# Fitting an antibody to a DUF3764 protein

The surface this antibody covers combines helices, strands and loops, with hydrophobic side chains lying among glutamates and other polar residues. It belongs to the target, a DUF3764 domain-containing protein from Rhodospirillales. All structures and binding effects here come from computation, not measurement.

Target sequence: MSLTAIITFEISNTYEEWEPGFYAAQPTARKAGIYDLAHGYDPENPNKCMVVVQAPSVEALQEFFNKNVEAVAASGHIIESTLISFYNV

Starting antibody Fv: VH: EVQLQQSGAELVRPGASVKLSCTASGFYINGYPVHWVKQRPEQGLEWIGRINMASEIKRYAPKFQDKATITADTSSNTAYLQLSSLTSEDTAVYYCTRLSHKGGEITDYWGQGTTLTVSS VL: DIQMTQTTSSLSASLGDRVTISCRASQDIFYMRNWYQQKPDGTVKLLIYYLSNLNSGVPSRFSGSGSGTDYSLTISNLEQEDIATYFCQQTEDGIKTFGGGTKLEIK

Backbone model:
Amino acid sequence: MSLTAIITFEISNTYEEWEPGFYAAQPTARKAGIYDLAHGYDPENPNKCMVVVQAPSVEALQEFFNKNVEAVAASGHIIESTLISFYNV
Amino acid sequence: EVQLQQSGAELVRPGASVKLSCTASGFYINGYPVHWVKQRPEQGLEWIGRINMASEIKRYAPKFQDKATITADTSSNTAYLQLSSLTSEDTAVYYCTRLSHKGGEITDYWGQGTTLTVSS
Amino acid sequence: DIQMTQTTSSLSASLGDRVTISCRASQDIFYMRNWYQQKPDGTVKLLIYYLSNLNSGVPSRFSGSGSGTDYSLTISNLEQEDIATYFCQQTEDGIKTFGGGTKLEIK
């Protein structure tokens, strides 16, 4: 069973500067069973970003995030701004 | 090193408004939020809200939505907390704080606190 | 909104003791689980970020743990400088909530 997570957050940099770090994290994410479905930004507030991922469980996504929080933050993702919504699929 | 310098103690009357300031020194303002935290005497910490210093995106705790206004002046690296319709419940120490994650390192900055006394 | 409860408001222990401070969330917290120390002079610093990561300069005798709704801060080999109030803190939907604090005193 898997779920979809919609993750919104703010970045401390620009989307152009943030996005390469997101792509660089994808091999590690795929190894954890986490797959990028979509990502983008709010056209009226480009520092507000969104990613949509498929994950095997809430726990798997939580573990991935905790293990990789330094890399996520280094990309410009402001961790404390993060909102996550879960959906069964 | 980065320091968060807060404005001095305030003594104000009920019903008035007050504007507290928090200035970052040693660095330019970046996209990391500045947060405001309240601590009443002998009580715990309460988060009021935050402002992203670059984009000015704001977020407030529901309890403070109608009490507090957070603004920024990026040219002076200063965040402000305005409190309106003051009552004795607003007597507290107010901290500004900033958690930045630069170069993969987390750094936690707290201002020294500003004491606000609301007294008739 | 998530409530953070520290049922123990005050805790007394001896130097060298192992102390555990508990915190309970009103619902599961995904990842933003921090611990802060406030010294008697009012200074506040981050000890543990995102559950169990030790902040730079924090002694290794501090550790954080937990899952679901239950979280704890453990201090091994308690020292005089550890006299402080300890707050758990979470962030969900960009909203921060602190626990009520646990004051640690040395016997």
């Amino acid at each position: 069973m898997s779920l979809t997570a919609i993750i919104t957050f703010e970045i401390s940099n620009t989307y152009e500067e943030w996005e390469p770090g997101f792509y660089a994290a994808q091999p590690t994410a795929r190894k954890a069973g986490i797959y990028d479905l979509a990502h983008g930004y709010d056209p009226e507030n480009p520092n507000k970003c969104m990613v949509v991922v498929q994950a095997p469980s809430v726990e798997a996504l939580q573990e991935f995030f905790n293990k990789n929080v330094e890399a996520v933050a280094a990309s410009g993702h402001i961790i404390e701004s993060t909102l996550i919504s879960f959906y069964n699929v | 090193e980065v320091q968060l310098q807060q404005s001095g103690a305030e003594l104000v009357r009920p019903g008035a408004s007050v504007k507290l300031s928090c200035t970052a020194s040693g660095f330019y303002i970046n996209g990391y939020p500045v947060h405001w935290v309240k601590q009443r005497p002998e009580q715990g910490l309460e988060w009021i809200g935050r402002i992203n210093m670059a984009s000015e995106i704001k977020r407030y705790a529901p309890k403070f939505q109608d009490k507090a206004t957070i603004t920024a002046d990026t040219s002076s690296n200063t965040a402000y907390l305005q409190l309106s319709s003051l009552t004795s419940e607003d007597t507290a120490v107010y901290y500004c704080t900033r958690l930045s994650h630069k170069g993969g390192e987390i750094t936690d900055y707290w201002g020294q606190g500003t004491t606000l006394t609301v007294s008739s | 909104d998530i409530q953070m409860t520290q049922t123990t408001s005050s805790l007394s222990a001896s130097l060298g003791d192992r102390v555990t401070i508990s915190c309970r969330a009103s619902q599961d917290i995904f990842y933003m689980r921090n611990w802060y120390q406030q010294k008697p002079d009012g200074t506040v610093k981050l000890l543990i970020y995102y559950l169990s990561n030790l902040n730079s300069g924090v002694p290794s005798r501090f550790s954080g743990s937990g899952s679901g709704t239950d979280y704890s801060l453990t201090i091994s080999n308690l020292e005089q400088e550890d006299i402080a109030t300890y707050f758990c803190q979470q962030t969900e939907d960009g909203i921060k909530t602190f626990g009520g604090g646990t004051k640690l005193e040395i016997k």

The prefixes H: and L: mark the antibody's heavy and light chains, and residues without a prefix are the target's. Numbering is sequential along each chain. Every design is made from and compared with the current lead, the best design so far, and its substitutions carry forward only if it takes over that role.

## 1. L:F30E

What happens when glutamate replaces a phenylalanine in CDR-L1? Computed binding goes down. L:Phe30 lies against Val58, Leu61, Gln62, Ile84 and Phe86, with a backbone hydrogen bond to Gln62. The variant cannot be placed reliably, but a charge probably suits this largely hydrophobic patch poorly.

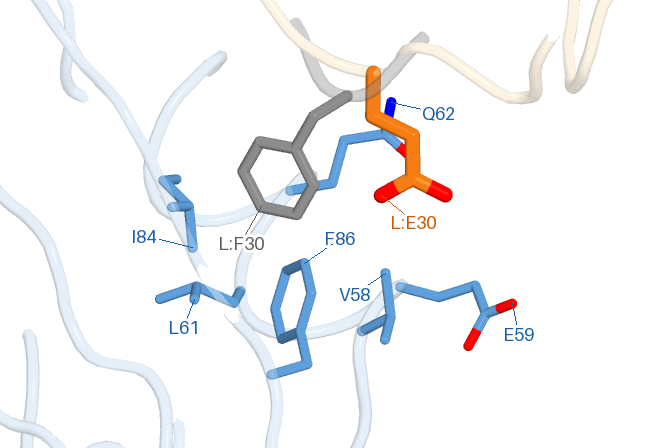
L:F30E is overlaid on the starting pose near Val58, Leu61, Ile84 and Phe86, with the old side chain gray, the new one orange and target residues blue. The close-ups each come from a single predicted structure, whose polar contacts are dashed; a bond that most other predictions lack is treated as absent in the text.

## 2. L:D93G

How does glycine fare in place of a CDR-L3 aspartate? The design ranks higher and becomes the current lead. L:Asp93 rests against Leu83, whereas glycine only grazes Thr82 and Leu83. Elsewhere, L:Tyr49 loses its hydrogen bond to Glu70. Removing a charge beside a hydrophobic residue may help, as may a more adaptable backbone.

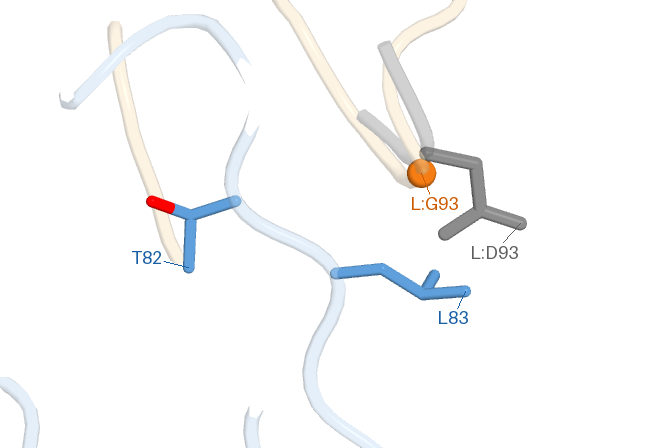
L:D93G is shown beside Thr82 and Leu83.

## 3. L:Y50Q

Can glutamine stand in for a CDR-L2 tyrosine? The substitution is predicted to diminish binding. L:Tyr50 covers Val69 and Ile79. Glutamine keeps Val69 and hydrogen-bonds to Asn66, but gives up Ile79, while L:Met32 loses Glu80. New hydrogen bonds from L:Arg33 and L:Tyr49 apparently cannot repay the lost packing.

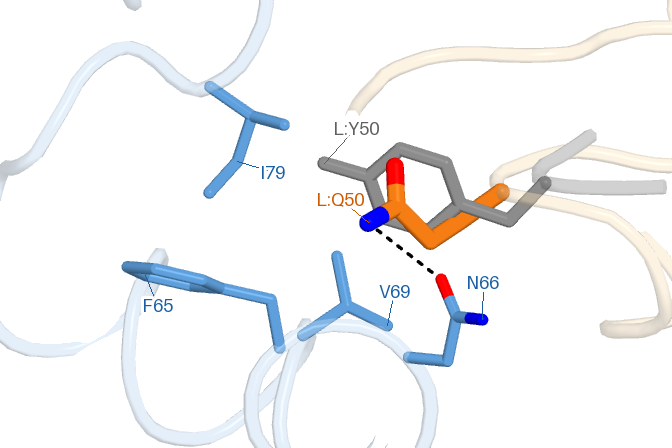
L:Y50Q appears with Phe65, Asn66, Val69 and Ile79.

## 4. L:G94N

What if a CDR-L3 glycine becomes asparagine? By the model, this design is less likely to bind. L:Gly94 skims Glu80 and Thr82, while asparagine settles against Ser81. The added contact does not explain the decline, so perhaps the loop depends on glycine's backbone freedom.

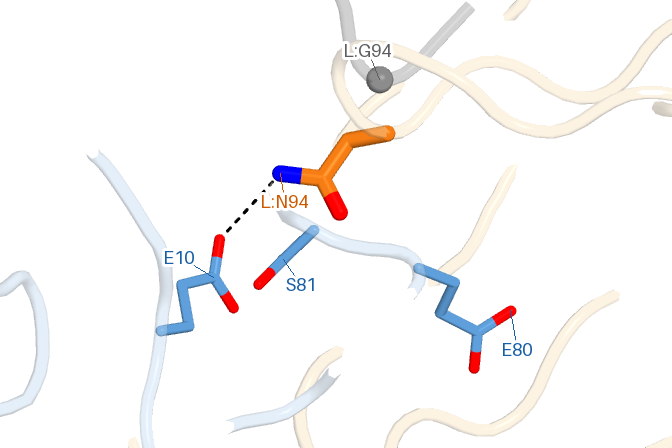
L:G94N is drawn near Glu10, Glu80 and Ser81.

## 5. H:G31Y + H:Y32H + H:H35R

What do these CDR-H1 substitutions do together? The design ranks lower. H:Arg35 forms a salt bridge with Glu80, replacing histidine's hydrogen bond and close packing. H:Tyr31 hardly reaches Ser12, and H:His32 loses the tyrosine's contact there. H:Ala54 and H:Ser55 gain contacts, and no single substitution can be blamed.

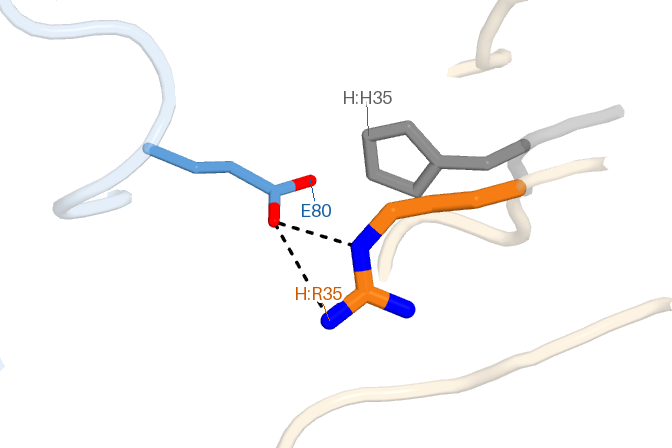
H:H35R is shown with Glu80.

## 6. H:H35K

How does lysine alone fare at that CDR-H1 histidine? This design is expected to be a weaker binder. Lysine still lies against Glu80 and exchanges the hydrogen bond for a salt bridge. Histidine's compact ring may fit better, and burying another charge may cost more than pairing it returns.

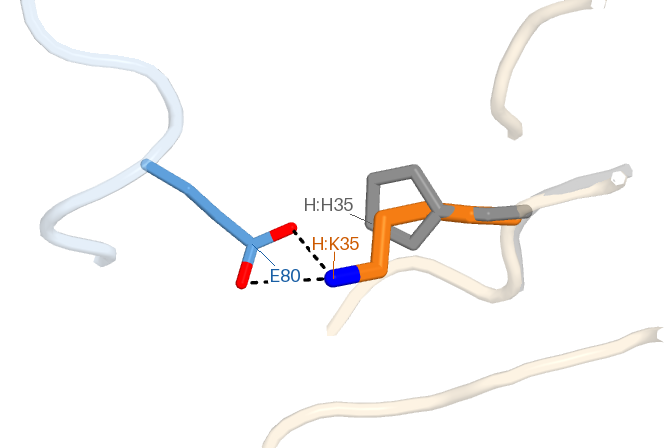
H:H35K appears beside Glu80.

## 7. H:R50L + H:G104N + L:G93V

What follows from changing CDR-H2, CDR-H3 and CDR-L3 at once? Computed binding falls sharply. In the current lead, H:Arg50 forms a salt bridge with Glu10, H:Gly104 brushes Glu70 and Ala73, and L:Gly93 brushes Thr82 and Leu83. The variant has no dependable placement, so a lost charge pair and crowding are only possible causes.

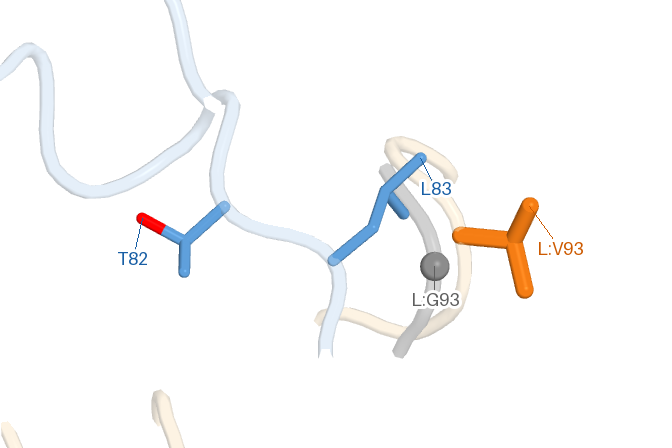
L:G93V is drawn with Thr82 and Leu83.

## 8. H:S55R + L:R33Y + L:Y49R

What comes of adding arginines in CDR-H2 and the light framework while removing one from CDR-L1? The design ranks lower. H:Arg55 meets Asn47 and hydrogen-bonds to the Asn13 backbone, where serine makes only faint contact with the target. L:Arg49 gains a salt bridge with Glu70, and neither L:Arg33 nor its replacement holds a steady contact. These gains leave the result unexplained.

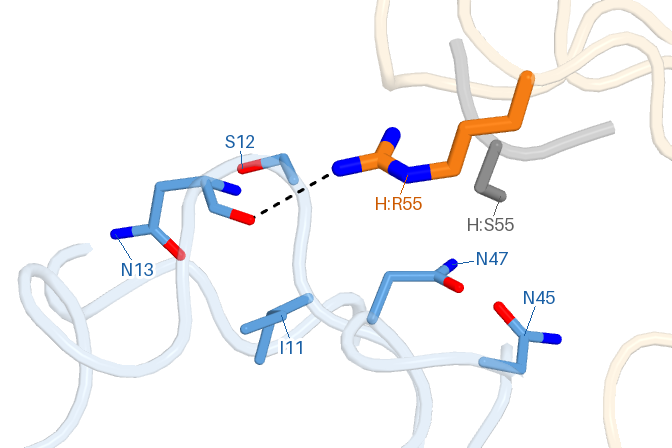
H:S55R is shown near Asn13, Asn45 and Asn47.

## 9. H:I57H + L:Y31F + L:S52N

How do these substitutions in CDR-H2, CDR-L1 and CDR-L2 combine? They are predicted to boost binding, and all enter the current lead. H:Ile57 touches Glu10, Asn45 and Lys48, whereas histidine concentrates on Asn45 and hydrogen-bonds to it. L:Phe31 keeps tyrosine's contacts with Phe65 and Ile79, hydrophobic neighbors that may prefer a ring without a hydroxyl. Neither L:Ser52 nor L:Asn52 engages the target steadily. The credit belongs to the set.

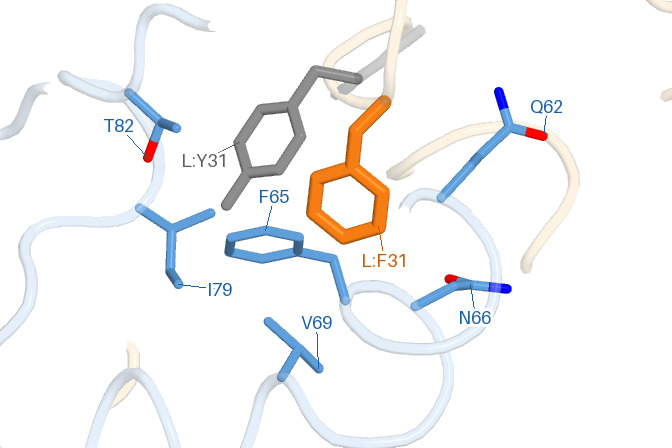
L:Y31F appears among Phe65, Asn66, Val69 and Ile79.

## 10. H:S55T

Does an extra methyl group in CDR-H2 matter? Computed binding is about unchanged, so serine stays. Threonine turns a glancing contact with Asn47 into a closer one, which seems to contribute little.

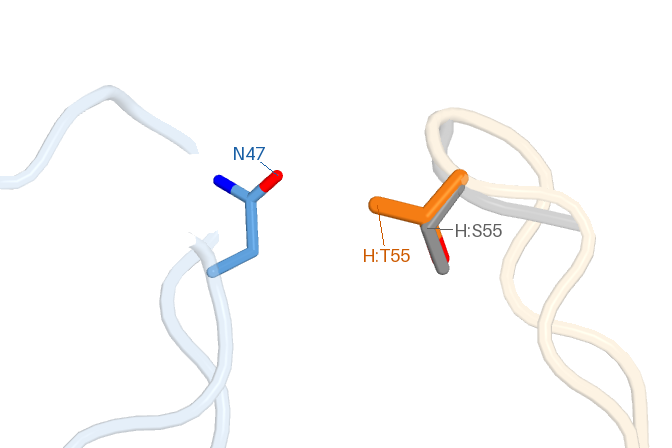
H:S55T is shown beside Asn47.

## 11. L:N53G

What does removing a CDR-L2 side chain do? The design ranks about level with the current lead, which stands. L:Asn53 hydrogen-bonds to Asn66, and glycine makes no lasting contact. That bond may be worth little more than the bonds to water that can replace it.

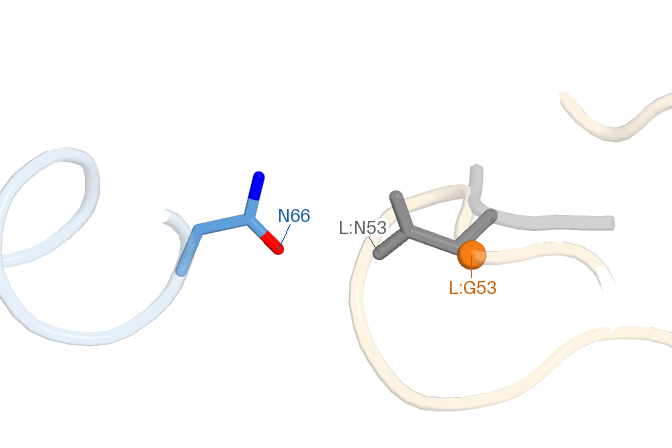
L:N53G is drawn with Asn66.

## 12. L:L51I

Are leucine and isoleucine interchangeable in CDR-L2? Isoleucine is expected to make a weaker binder. L:Leu51 sits against Asn66, which isoleucine scarcely reaches. The two are the same size, so branching nearer the backbone probably spoils the fit.

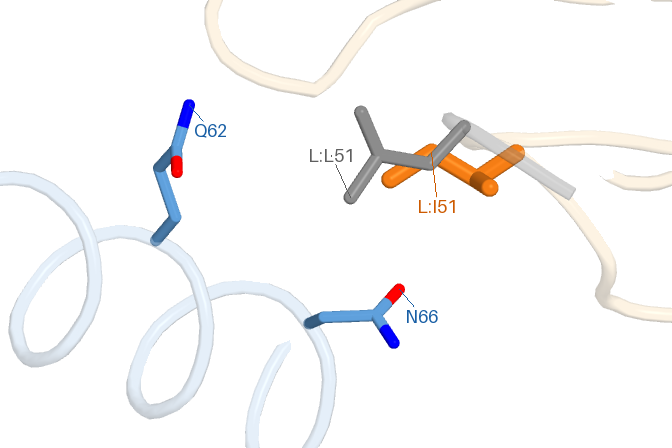
L:L51I appears near Gln62 and Asn66.

## 13. L:F31W + L:E92F + L:G94L

What do larger hydrophobic residues do in CDR-L1 and CDR-L3? Computed binding goes down. The antibody shifts on the target, and L:Trp31 keeps Phe65 but trades Ile79 for Leu61, Gln62, Ile84 and Phe86. L:Phe92 meets Ile84 instead of Leu83. L:Leu94 touches Leu83 but lacks glycine's backbone hydrogen bond with Glu80.

Other contacts form, yet L:Phe30 loses Leu61 and H:His57 loses Asn45. The combined bulk may push the antibody into a less favorable position.

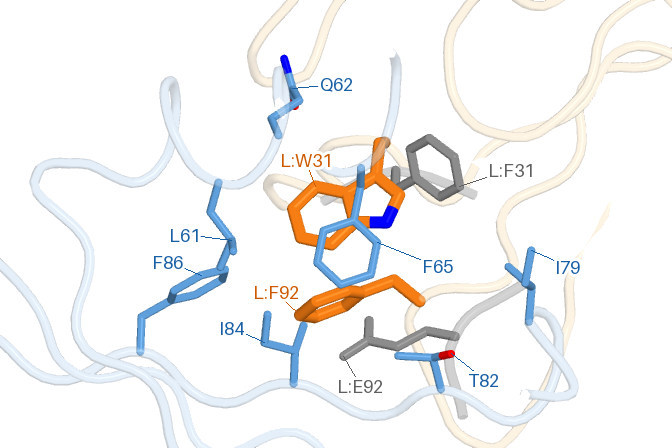
L:F31W + L:E92F is shown with Leu61, Phe65, Ile79, Ile84 and Phe86.

## 14. H:S55D + L:Y50R + L:G93S

What about new charges in CDR-H2 and CDR-L2, with serine in CDR-L3? The model finds this design far less likely to bind. No trustworthy arrangement emerges. H:Ser55 only brushes Asn47, so likelier causes are losing the L:Tyr50 ring over Val69 and Ile79, or disturbing the backbone hydrogen bond that L:Gly93 now makes with Thr82.

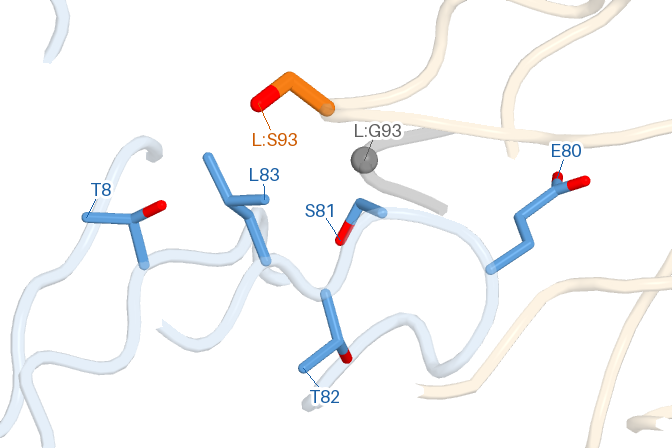
L:G93S is drawn near Glu80, Ser81, Thr82 and Leu83.

## 15. H:H57N + L:T91K + L:G93Y

How does a smaller CDR-H2 residue combine with larger ones in CDR-L3? The design ranks far lower. L:Lys91 adds a salt bridge to threonine's contact with Glu80, and L:Tyr93 touches Ser81 and Leu83 and hydrogen-bonds to Glu10. However, the backbone bonds from L:Gly93 to Thr82 and L:Gly94 to Glu80 disappear, as does the H:His57 bond to Asn45. The new side-chain contacts may be a poor exchange for close backbone pairing.

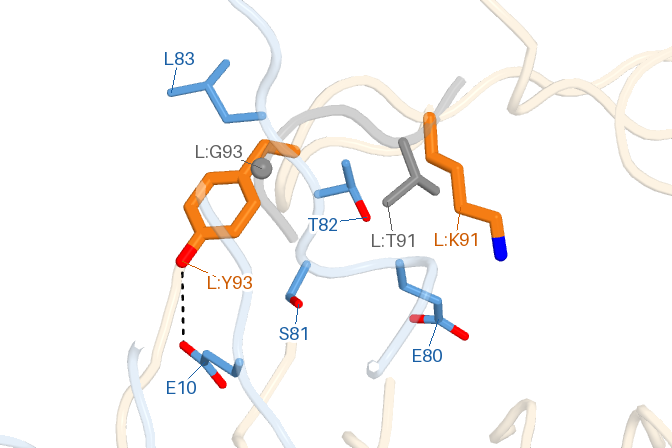
L:G93Y + L:T91K appears with Glu10, Glu80, Ser81 and Leu83.

## 16. L:M32I

What happens when isoleucine replaces a CDR-L1 methionine? Computed binding goes up, making this the current lead. Both side chains lie against Ile79 and Glu80, and H:Leu99 now reaches Glu80 too. The stiffer, branched isoleucine may hold the same site while giving up less freedom of motion.

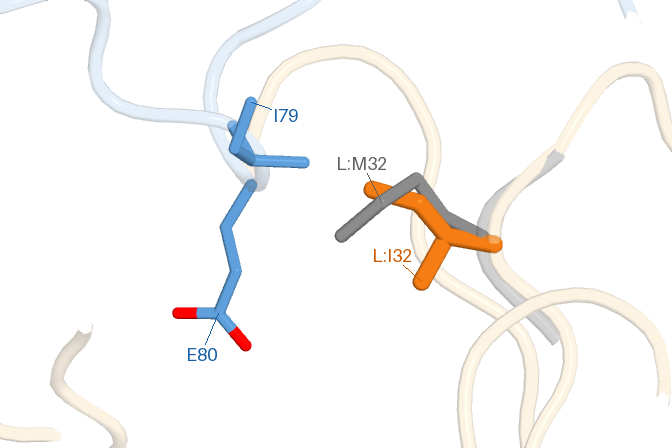
L:M32I is shown beside Ile79 and Glu80.

## 17. L:K96Y

Can tyrosine take over from a CDR-L3 lysine? The substitution is predicted to diminish binding. Tyrosine touches Glu80 but cannot reproduce lysine's salt bridge, which is probably the main cost. H:Leu99 also loses Glu80, and L:Phe31 loses Val69.

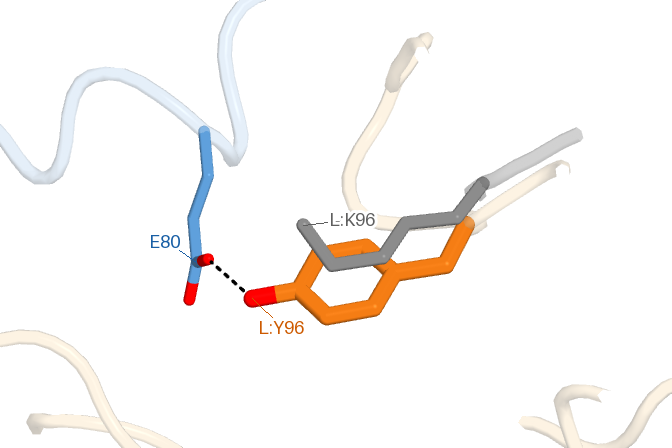
L:K96Y is drawn with Glu80.

## 18. L:E92Y

What does tyrosine do in place of a CDR-L3 glutamate? This design is expected to be a much weaker binder. L:Glu92 only grazes Thr82 and Leu83, while tyrosine rests on Leu83 and hydrogen-bonds to the Ile84 backbone. H:Tyr32 gains contacts too, but L:Phe30 loses Val58, and L:Phe31 loses Asn66 and Val69. The local gain appears to unseat the CDR-L1 rings.

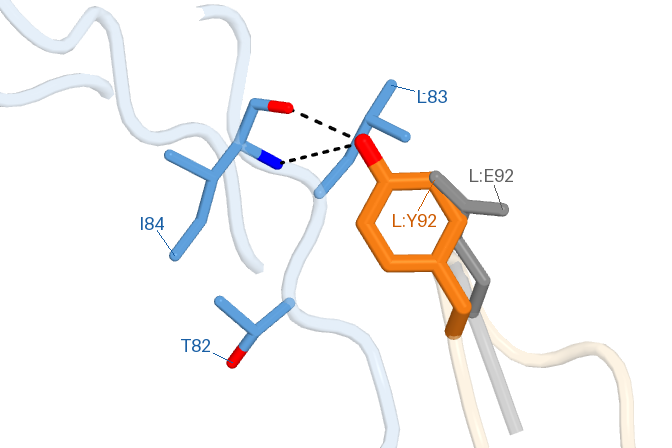
L:E92Y appears near Thr82, Leu83 and Ile84.

## The resulting antibody

Design 16 is the best overall, carrying H:I57H + L:Y31F + L:M32I + L:S52N + L:D93G. It ranks far higher than the start, and its interface is predicted with confidence.

Final sequence: VH: EVQLQQSGAELVRPGASVKLSCTASGFYINGYPVHWVKQRPEQGLEWIGRINMASEHKRYAPKFQDKATITADTSSNTAYLQLSSLTSEDTAVYYCTRLSHKGGEITDYWGQGTTLTVSS VL: DIQMTQTTSSLSASLGDRVTISCRASQDIFFIRNWYQQKPDGTVKLLIYYLNNLNSGVPSRFSGSGSGTDYSLTISNLEQEDIATYFCQQTEGGIKTFGGGTKLEIK

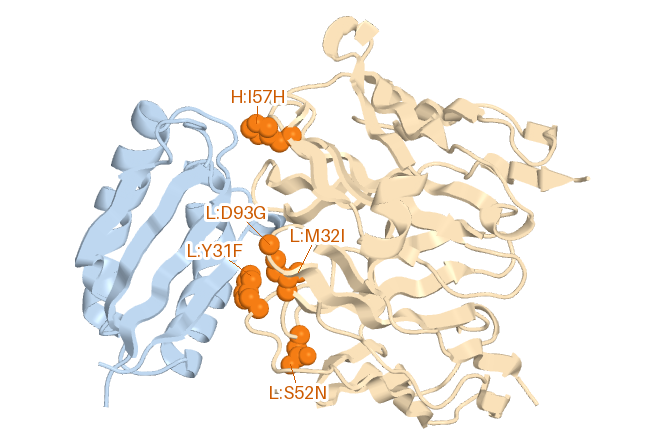
The whole final complex shows the target in pale blue and the antibody in pale orange, with side chains that differ from the start as orange spheres.

## What this target wants from a binder

The predictions favor aromatic rings over the hydrophobic surface: L:Phe30 at Val58, Leu61, Ile84 and Phe86, L:Phe31 at Phe65, Val69 and Ile79, and L:Tyr50 at Val69 and Ile79. Beside them, aliphatic shape matters, with L:Ile32 preferred to methionine and L:Leu51 to isoleucine.

Glu80 is best served by a hydrogen bond from H:His35 and a salt bridge from L:Lys96, with L:Thr91 and H:Leu99 close around it. H:Arg50 pairs with Glu10, though its contribution is not tested alone. In CDR-L3, the predictions favor L:Gly93 and L:Gly94, whose backbones bond to those of Thr82 and Glu80.

They disfavor charged or polar replacements for the rings, longer basic residues in place of H:His35, and added bulk from L:Glu92 through L:Gly94. An extra hydrogen bond or salt bridge is no assurance of better predicted binding, so weigh each against the contacts it displaces.